# Side-chain edits to a nanobody against a Paenibacillus DUF7674 protein

A binder that meets a charged, mostly helical surface has to cover its exposed nonpolar groups while compensating the polar ones for the water they lose. This was the problem posed by the target, a DUF7674 family protein from Paenibacillus (possibly one domain of it), where acidic and basic side chains lay close to methionine, proline and leucine. All structures and binding changes described here were predicted by computation, and none was observed experimentally.

Target sequence: MPEIIKLLSENRNNKLLESIFDYFEEVSNCKDDHLINSIFSVAVLEILGNDEKILRAAQEYMGPKTMQLQLEADRGLGRIR

Starting nanobody (VHH): EVQLVESGGGLVQPGGSLRLSCAASGVTDGIYDWGWFRQAPGKGREFVATHEYYDDEERTNYADSVKGRFTISRDNAGNSVYLQMNSLRAEDTAVYYCLFWVRRPGSPGRYTNYWGQGTQVTVSS

A model of the two together, with the target as the first chain:
Amino acid sequence: MPEIIKLLSENRNNKLLESIFDYFEEVSNCKDDHLINSIFSVAVLEILGNDEKILRAAQEYMGPKTMQLQLEADRGLGRIR
Amino acid sequence: EVQLVESGGGLVQPGGSLRLSCAASGVTDGIYDWGWFRQAPGKGREFVATHEYYDDEERTNYADSVKGRFTISRDNAGNSVYLQMNSLRAEDTAVYYCLFWVRRPGSPGRYTNYWGQGTQVTVSS
Repeated sequence: MPEIIKLLSENRNNKLLESIFDYFEEVSNCKDDHLINSIFSVAVLEILGNDEKILRAAQEYMGPKTMQLQLEADRGLGRIR
Repeated sequence: EVQLVESGGGLVQPGGSLRLSCAASGVTDGIYDWGWFRQAPGKGREFVATHEYYDDEERTNYADSVKGRFTISRDNAGNSVYLQMNSLRAEDTAVYYCLFWVRRPGSPGRYTNYWGQGTQVTVSS
């Protein structure tokens, strides 16, 4: 995650970030494992939500399911943006 | 540049209905996914509904709080999405945002997304 946060903080179009968030969308669409979505939520989505500037940058790369899960994680933590 | 224009918000009594519309302009060829999100005063943004193409099929998703009352649909020939809201309740009061995803050229599964400015829905007697 630190490398992803660093890339997001640079606030420029990045093909590595595009590939990373394409993979995140594949994980977000995994229907067979609630635990994977819980682990992904804790290890990725909550960390992306720690800083509003980082989150806004990340949201430009998110597909539909990742965006839905991110907003659900924020609400579960009581985050108001 | 892509731009989204939302409309259809307003004041309505509990039990009433509204239909929200969102039109995208400046779009190019692509596969489009759509979403509606909302934010009530003093609360975080909340997922409402999405309309996606996934594995060559249409897929719709709804928040539990709106299932059976709200329906997302899209214009088959155009760049518009709709949210039909029935049996409205006071807790549905919020600014509703349209969100639009376009798959990037040359990169299957990659997305560019755009947000609308929001339209106010107020449910009050």

Residues were numbered sequentially along each chain, without an antibody numbering scheme. Each variant was made from, and compared with, the incumbent, meaning the best design up to that point. All edits were in the binder.

## CDR2 and CDR3 along the target helices

The first variant carried E52->V/W101->F. In CDR2, E52 had sat near the like charge of target E25. In CDR3, W101 had covered target G63, P64 and M67 and hydrogen-bonded to the backbone of M62. This binder was predicted to stick to the target about as well as the starting design, which remained the incumbent. V52 reached target P64, and F101 kept the nonpolar contacts without the hydrogen bond, while binder R59 lost its bond to target N29. Relief of charge repulsion may have offset these losses, although neither edit was tested alone.

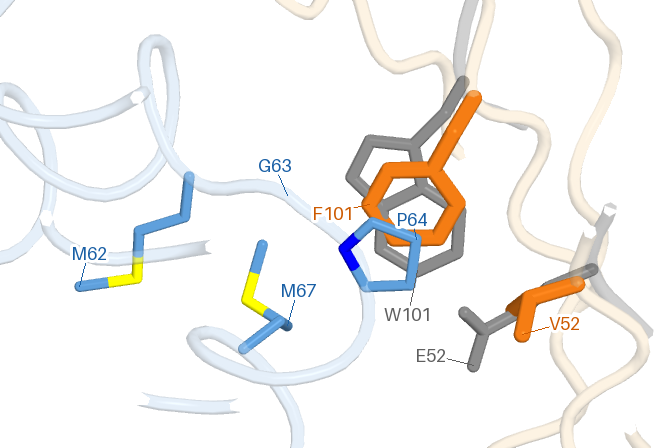
E52->V/W101->F beside target M62, G63, P64 and M67, with old side chains in gray, new ones in orange and target residues in blue. In every panel, a dashed line is a polar contact in that particular model; the text follows the consensus of the predictions, so the two can differ.

Y111->F removed the hydroxyl from a CDR3 ring that lay against target E25, G63 and P64. Predicted affinity stayed about the same, and the edit was not kept. F111 touched the same residues, suggesting that the hydroxyl contributed little.

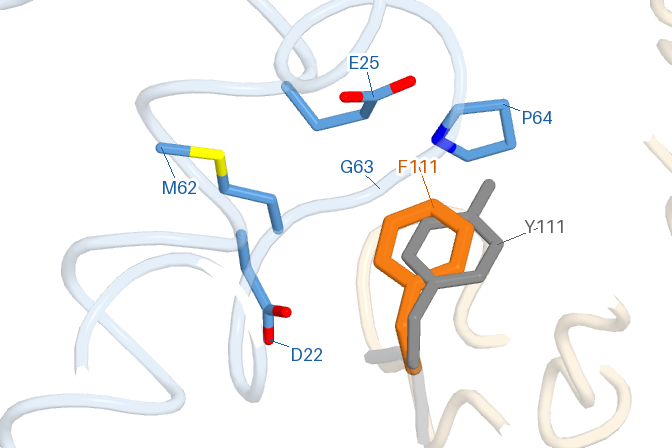
Y111->F with target D22, E25, M62, G63 and P64.

R104->L replaced a CDR3 arginine that only grazed target E18. The resulting binder was expected to bind about as avidly as the incumbent, which was retained. L104 made no lasting contact, and the arginine had probably been too peripheral in this design to be missed.

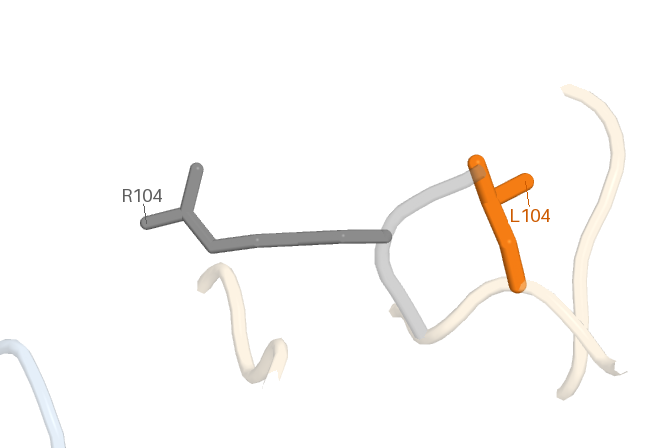
R104->L with the old binder laid onto the new pose and no target residue near enough to be drawn.

W101->L put a branched aliphatic side chain in place of the indole that spanned target G63, P64 and M67 and bonded to the M62 backbone. The binder bearing it was predicted to stick less well than the incumbent and was discarded. The complex could not be modelled reliably, so no new contacts could be assigned. Leucine presumably lacked the broad, flat face that tryptophan and phenylalanine could both lay over this patch.

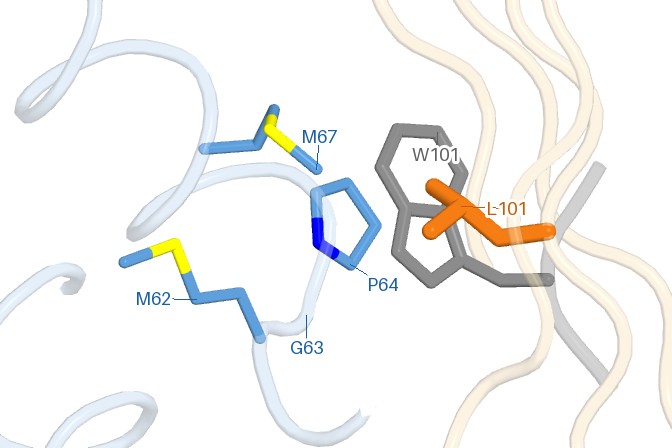
W101->L with target M62, G63, P64 and M67.

R104->K/R110->W changed both the arginine at the edge of target E18 and CDR3 R110, which rested against target E18 and D22 and formed a salt bridge with E18. Predicted affinity was essentially unchanged, and the incumbent stood. K104 had no persistent partner, and W110 only brushed target D22. The salt bridge thus appeared dispensable, as is common for ion pairs that compete with water.

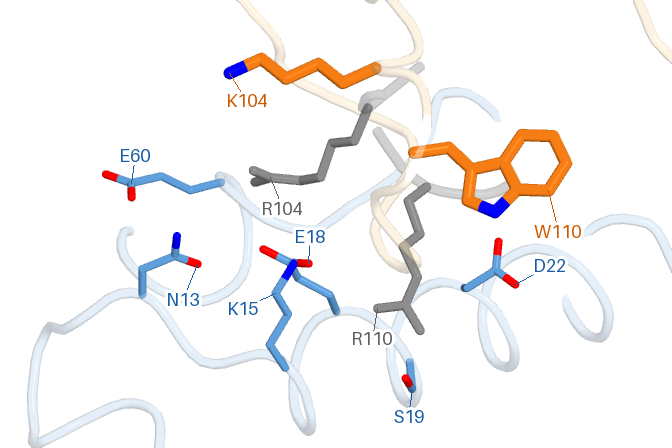
R104->K/R110->W with target N13, K15, E18, S19, D22 and E60.

Y54->S shortened a CDR2 residue whose ring leaned on target N29. This variant was expected to bind about as avidly as the incumbent and was not adopted. S54 fell out of contact, and the hydrogen bond from binder R59 to target N29 also disappeared. Neither interaction seemed to supply much net binding in the starting design.

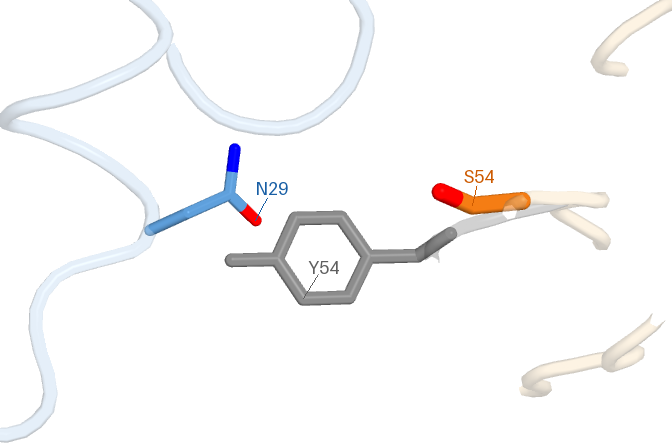
Y54->S with target N29.

## CDR3 facing target E18 and D22

R104->S/R110->Q neutralized both arginines, the one skimming target E18 and the one that paired with E18 and touched D22. The binder was predicted to hold the target about as well as the incumbent, which again stayed. S104 made no regular contact, whereas Q110 lay against target E18 and hydrogen-bonded to it. Elsewhere, binder N113 lost its bond to the target M62 backbone and W115 lost contact with target M67. Positive charge at these two positions was apparently unnecessary, despite the acidic surface opposite.

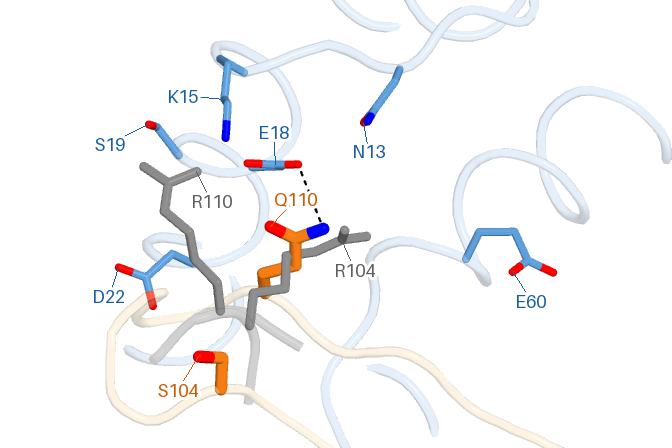
R104->S/R110->Q with target N13, K15, E18, S19, D22 and E60.

R110->G removed altogether the side chain that had met target D22 and formed the salt bridge with E18. Predicted affinity went up, and this variant became the incumbent. G110 made only glancing contact with target E18 and D22, so direct contacts did not explain the gain. Glycine may have relieved crowding or allowed a backbone conformation that was less accessible with arginine, tryptophan or glutamine.

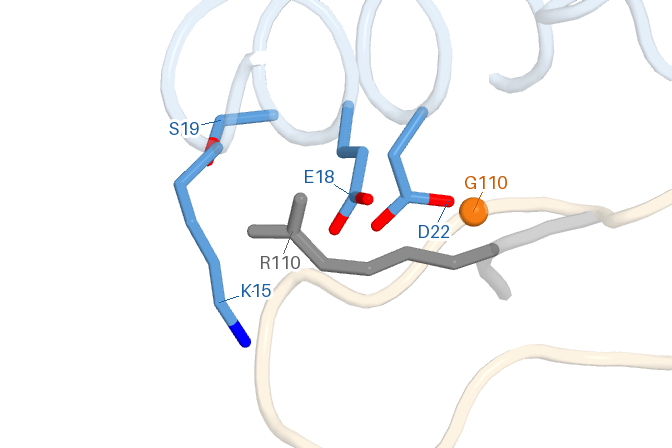
R110->G with target K15, E18, S19 and D22.

## The CDRs around target N29 and P64

E52->Y/L99->A replaced the glutamate near target E25 and trimmed a CDR3 leucine that touched target M67. This binder was expected to bind more avidly than the incumbent, and both edits were carried forward. Y52 hydrogen-bonded to target N29 and lay against N29 and P64, while A99 made no sustained contact. Binder R45 also gained contact with target L71, and Y54 with target E26. Exchanging a repelled carboxylate for a ring with a polar tip was a plausible source of the gain, but this variant could not separate it from the effect of A99.

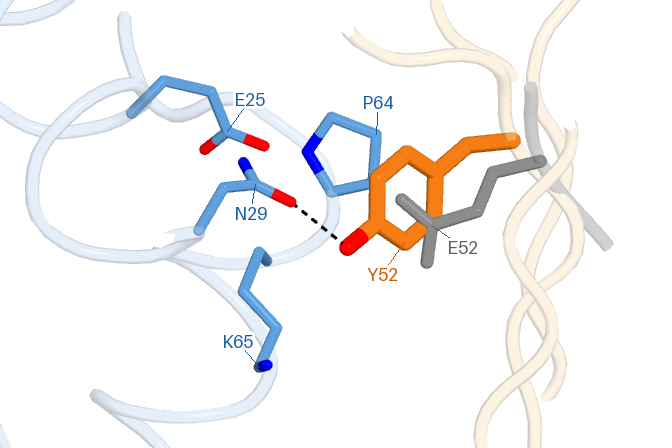
E52->Y with target E25, N29, P64 and K65.

Y52->S/W101->I removed two aromatic side chains: the tyrosine linking target N29 and P64, and the tryptophan over target M62, G63, P64 and M67. The binder was predicted to stick far less well than the incumbent and was rejected. No dependable binding geometry emerged. Losing both rings around target P64 probably stripped the center of the interface, though the share of each edit was unknown.

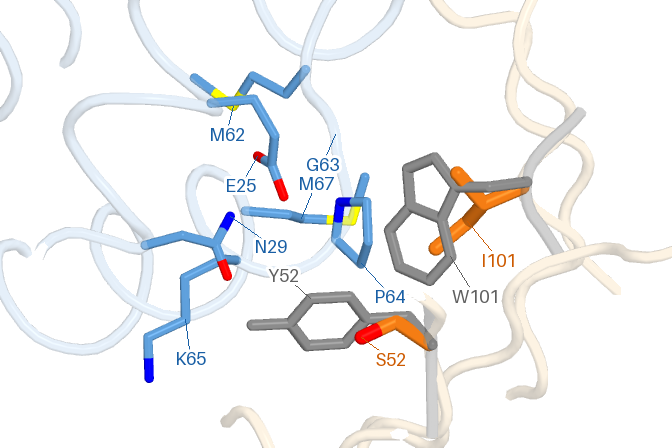
Y52->S/W101->I with target E25, N29, M62, G63, P64, K65 and M67.

T50->F/W101->F enlarged a CDR2 threonine that lightly touched target P64 and Q68, and exchanged the indole bonded to the target M62 backbone for a phenyl ring. Predicted affinity went down, and neither edit was kept. F50 contacted target P64, K65 and Q68, and F101 retained G63, P64 and M67 but lacked the hydrogen bond. Binder Y52 gained contact and a hydrogen bond with target E25, while Y54 left target E26 and N29. Because F101 had been tolerated alongside V52, the bulk of F50 may have disturbed CDR2, but the missing hydrogen bond could also have mattered here.

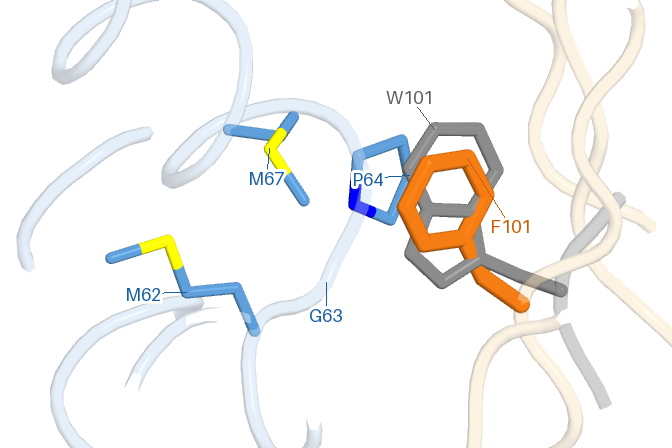
W101->F with target M62, G63, P64 and M67.

G30->D/Y52->E added a charge at a CDR1 position with no regular target contact and restored glutamate in place of the tyrosine that engaged target N29 and P64. This variant was expected to bind less avidly than the incumbent and was set aside. D30 stayed clear of the target, E52 touched P64 but not N29, and binder Y54 lost target E26. The result was consistent with a useful role for Y52, although D30 might also have altered its loop.

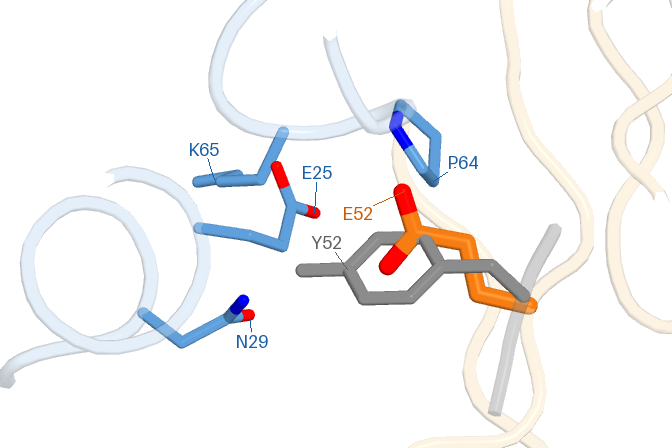
Y52->E with target E25, N29, P64 and K65.

D33->A removed a CDR1 carboxylate that sat against target P64. The binder was predicted to stick better than the incumbent and took its place. A33 kept the contact with P64, and binder Y32 joined it there. Binder E57 gained a salt bridge with target K31, and R59 a hydrogen bond to the N29 backbone, while Q39 lost its bond to the target R81 backbone and Y54 lost target E26. A proline ring offers nothing to repay the desolvation of a carboxylate, so a small nonpolar group probably fitted at lower cost.

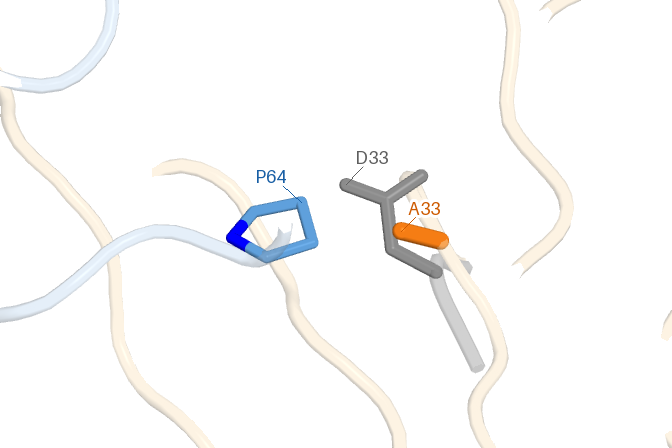
D33->A with target P64.

## Loop contacts from the acidic patch to target K31

G110->E placed an acidic side chain where glycine had only skimmed target E18 and D22. Predicted affinity fell, and glycine was retained. E110 pressed against both of these like-charged residues. Binder R103 also lost a salt bridge with target D22, and P108 lost contact with target S19. Repulsion and added bulk probably combined to unsettle this stretch of CDR3.

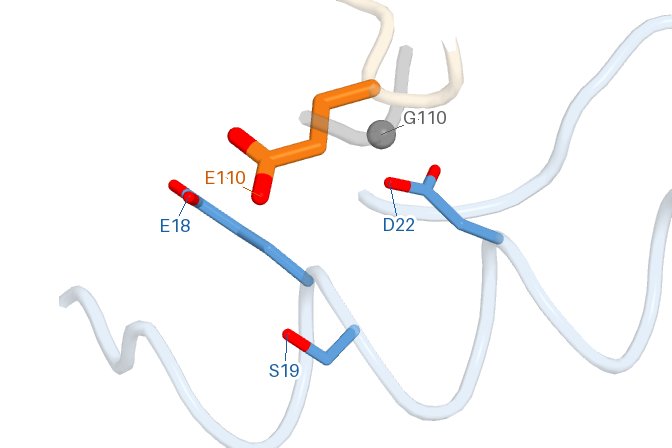
G110->E with target E18, S19 and D22.

Y52->A removed only the phenolic ring that bonded to target N29 and touched N29 and P64. This binder was expected to bind less avidly than the incumbent and was dropped. A52 did not reach the target, and the return of the bond between binder Q39 and the target R81 backbone did not compensate. Since alanine is uncharged too, the tyrosine evidently offered more than relief from repulsion by target E25.

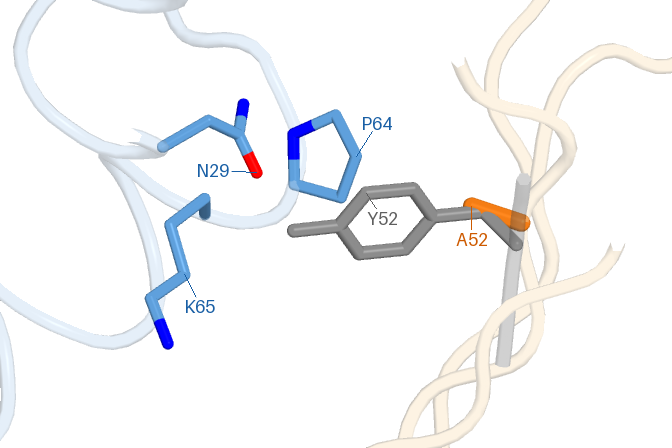
Y52->A with target N29, P64 and K65.

A33->I enlarged the methyl group that met target P64. The binder was predicted to stick less well than the incumbent, so alanine stayed. I33 still touched P64, but binder Y32 no longer did, and Y52 lost both its contact and its hydrogen bond with target N29. Hydrogen bonds appeared from binder Q39 to the target R81 backbone and from N61 to target Q68. The branched side chain was probably too large for the space and displaced its aromatic neighbors.

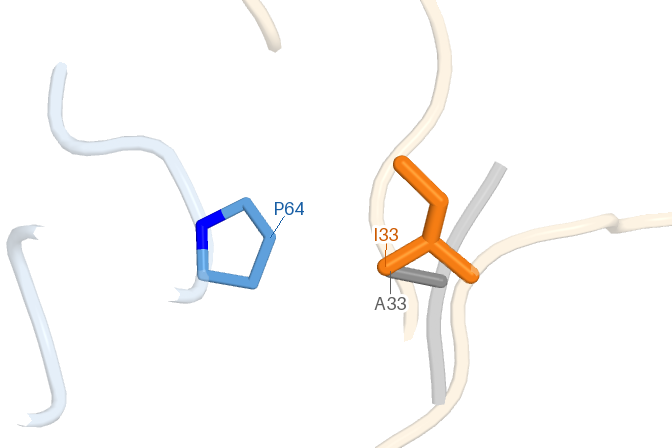
A33->I with target P64.

R59->W replaced a CDR2 arginine that hydrogen-bonded to the side chain and backbone of target N29 but lay near the positive charge of target K31. Predicted affinity stayed about the same, and the incumbent was kept. W59 rested against K31, and binder Q39 regained its bond to the target R81 backbone. These contacts and the relief of repulsion may have balanced the lost bonds to N29.

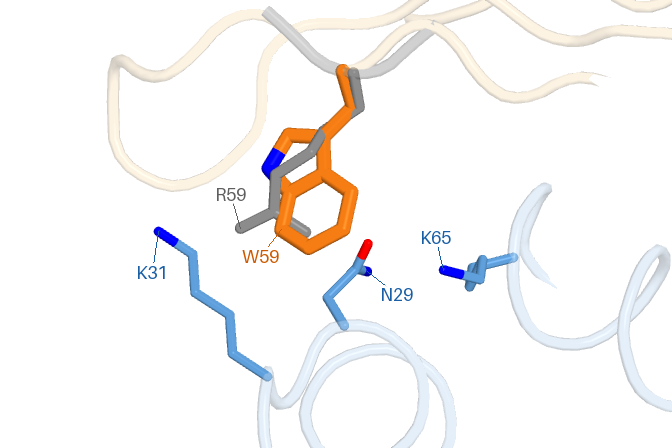
R59->W with target N29, K31 and K65.

## The resulting interface

The best design overall carried D33->A/E52->Y/L99->A/R110->G. It was predicted to bind far better than the starting nanobody, and its interface was modelled with confidence.

Final sequence: EVQLVESGGGLVQPGGSLRLSCAASGVTDGIYAWGWFRQAPGKGREFVATHYYYDDEERTNYADSVKGRFTISRDNAGNSVYLQMNSLRAEDTAVYYCAFWVRRPGSPGGYTNYWGQGTQVTVSS

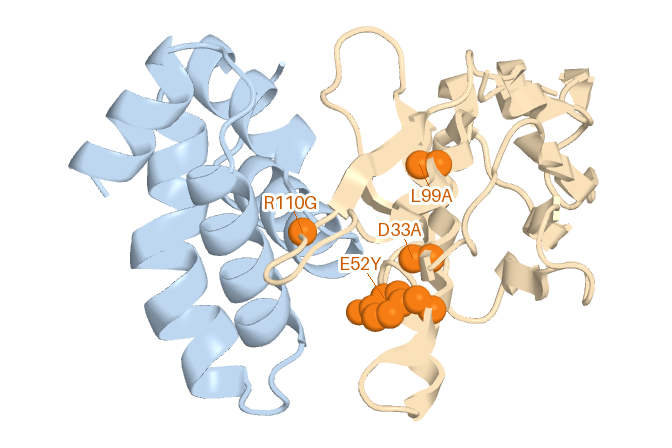
The whole final complex, with the target in pale blue, the binder in pale orange and side chains that differ from the start as orange spheres.

The predictions favored an interface centered on target G63, P64 and M67, covered by a broad aromatic side chain at binder position 101. Tryptophan there also bonded to the target M62 backbone. Phenylalanine was tolerated in one pairing, whereas both variants with aliphatic replacements fared worse. Tyrosine was preferred at binder position 52, where it linked target N29 and P64, and either tyrosine or phenylalanine served at 111. Binder framework residues F37, R45, E46, F47 and W115 extended the interface over target M67, Q68, L71 and R75, but were never edited.

Small residues were favored at two binder positions: alanine at 33, against target P64, and glycine at 110, opposite target E18 and D22. The value of A99 was never isolated, and the substitutions tried at binder positions 54, 59 and 104 made little predicted difference. The predictions argued against carboxylates at binder positions 33 and 110, and probably 52, and against added bulk at 33 and possibly 50. Overall, they favored aromatic cover around the target's proline, with enough room for those rings to settle.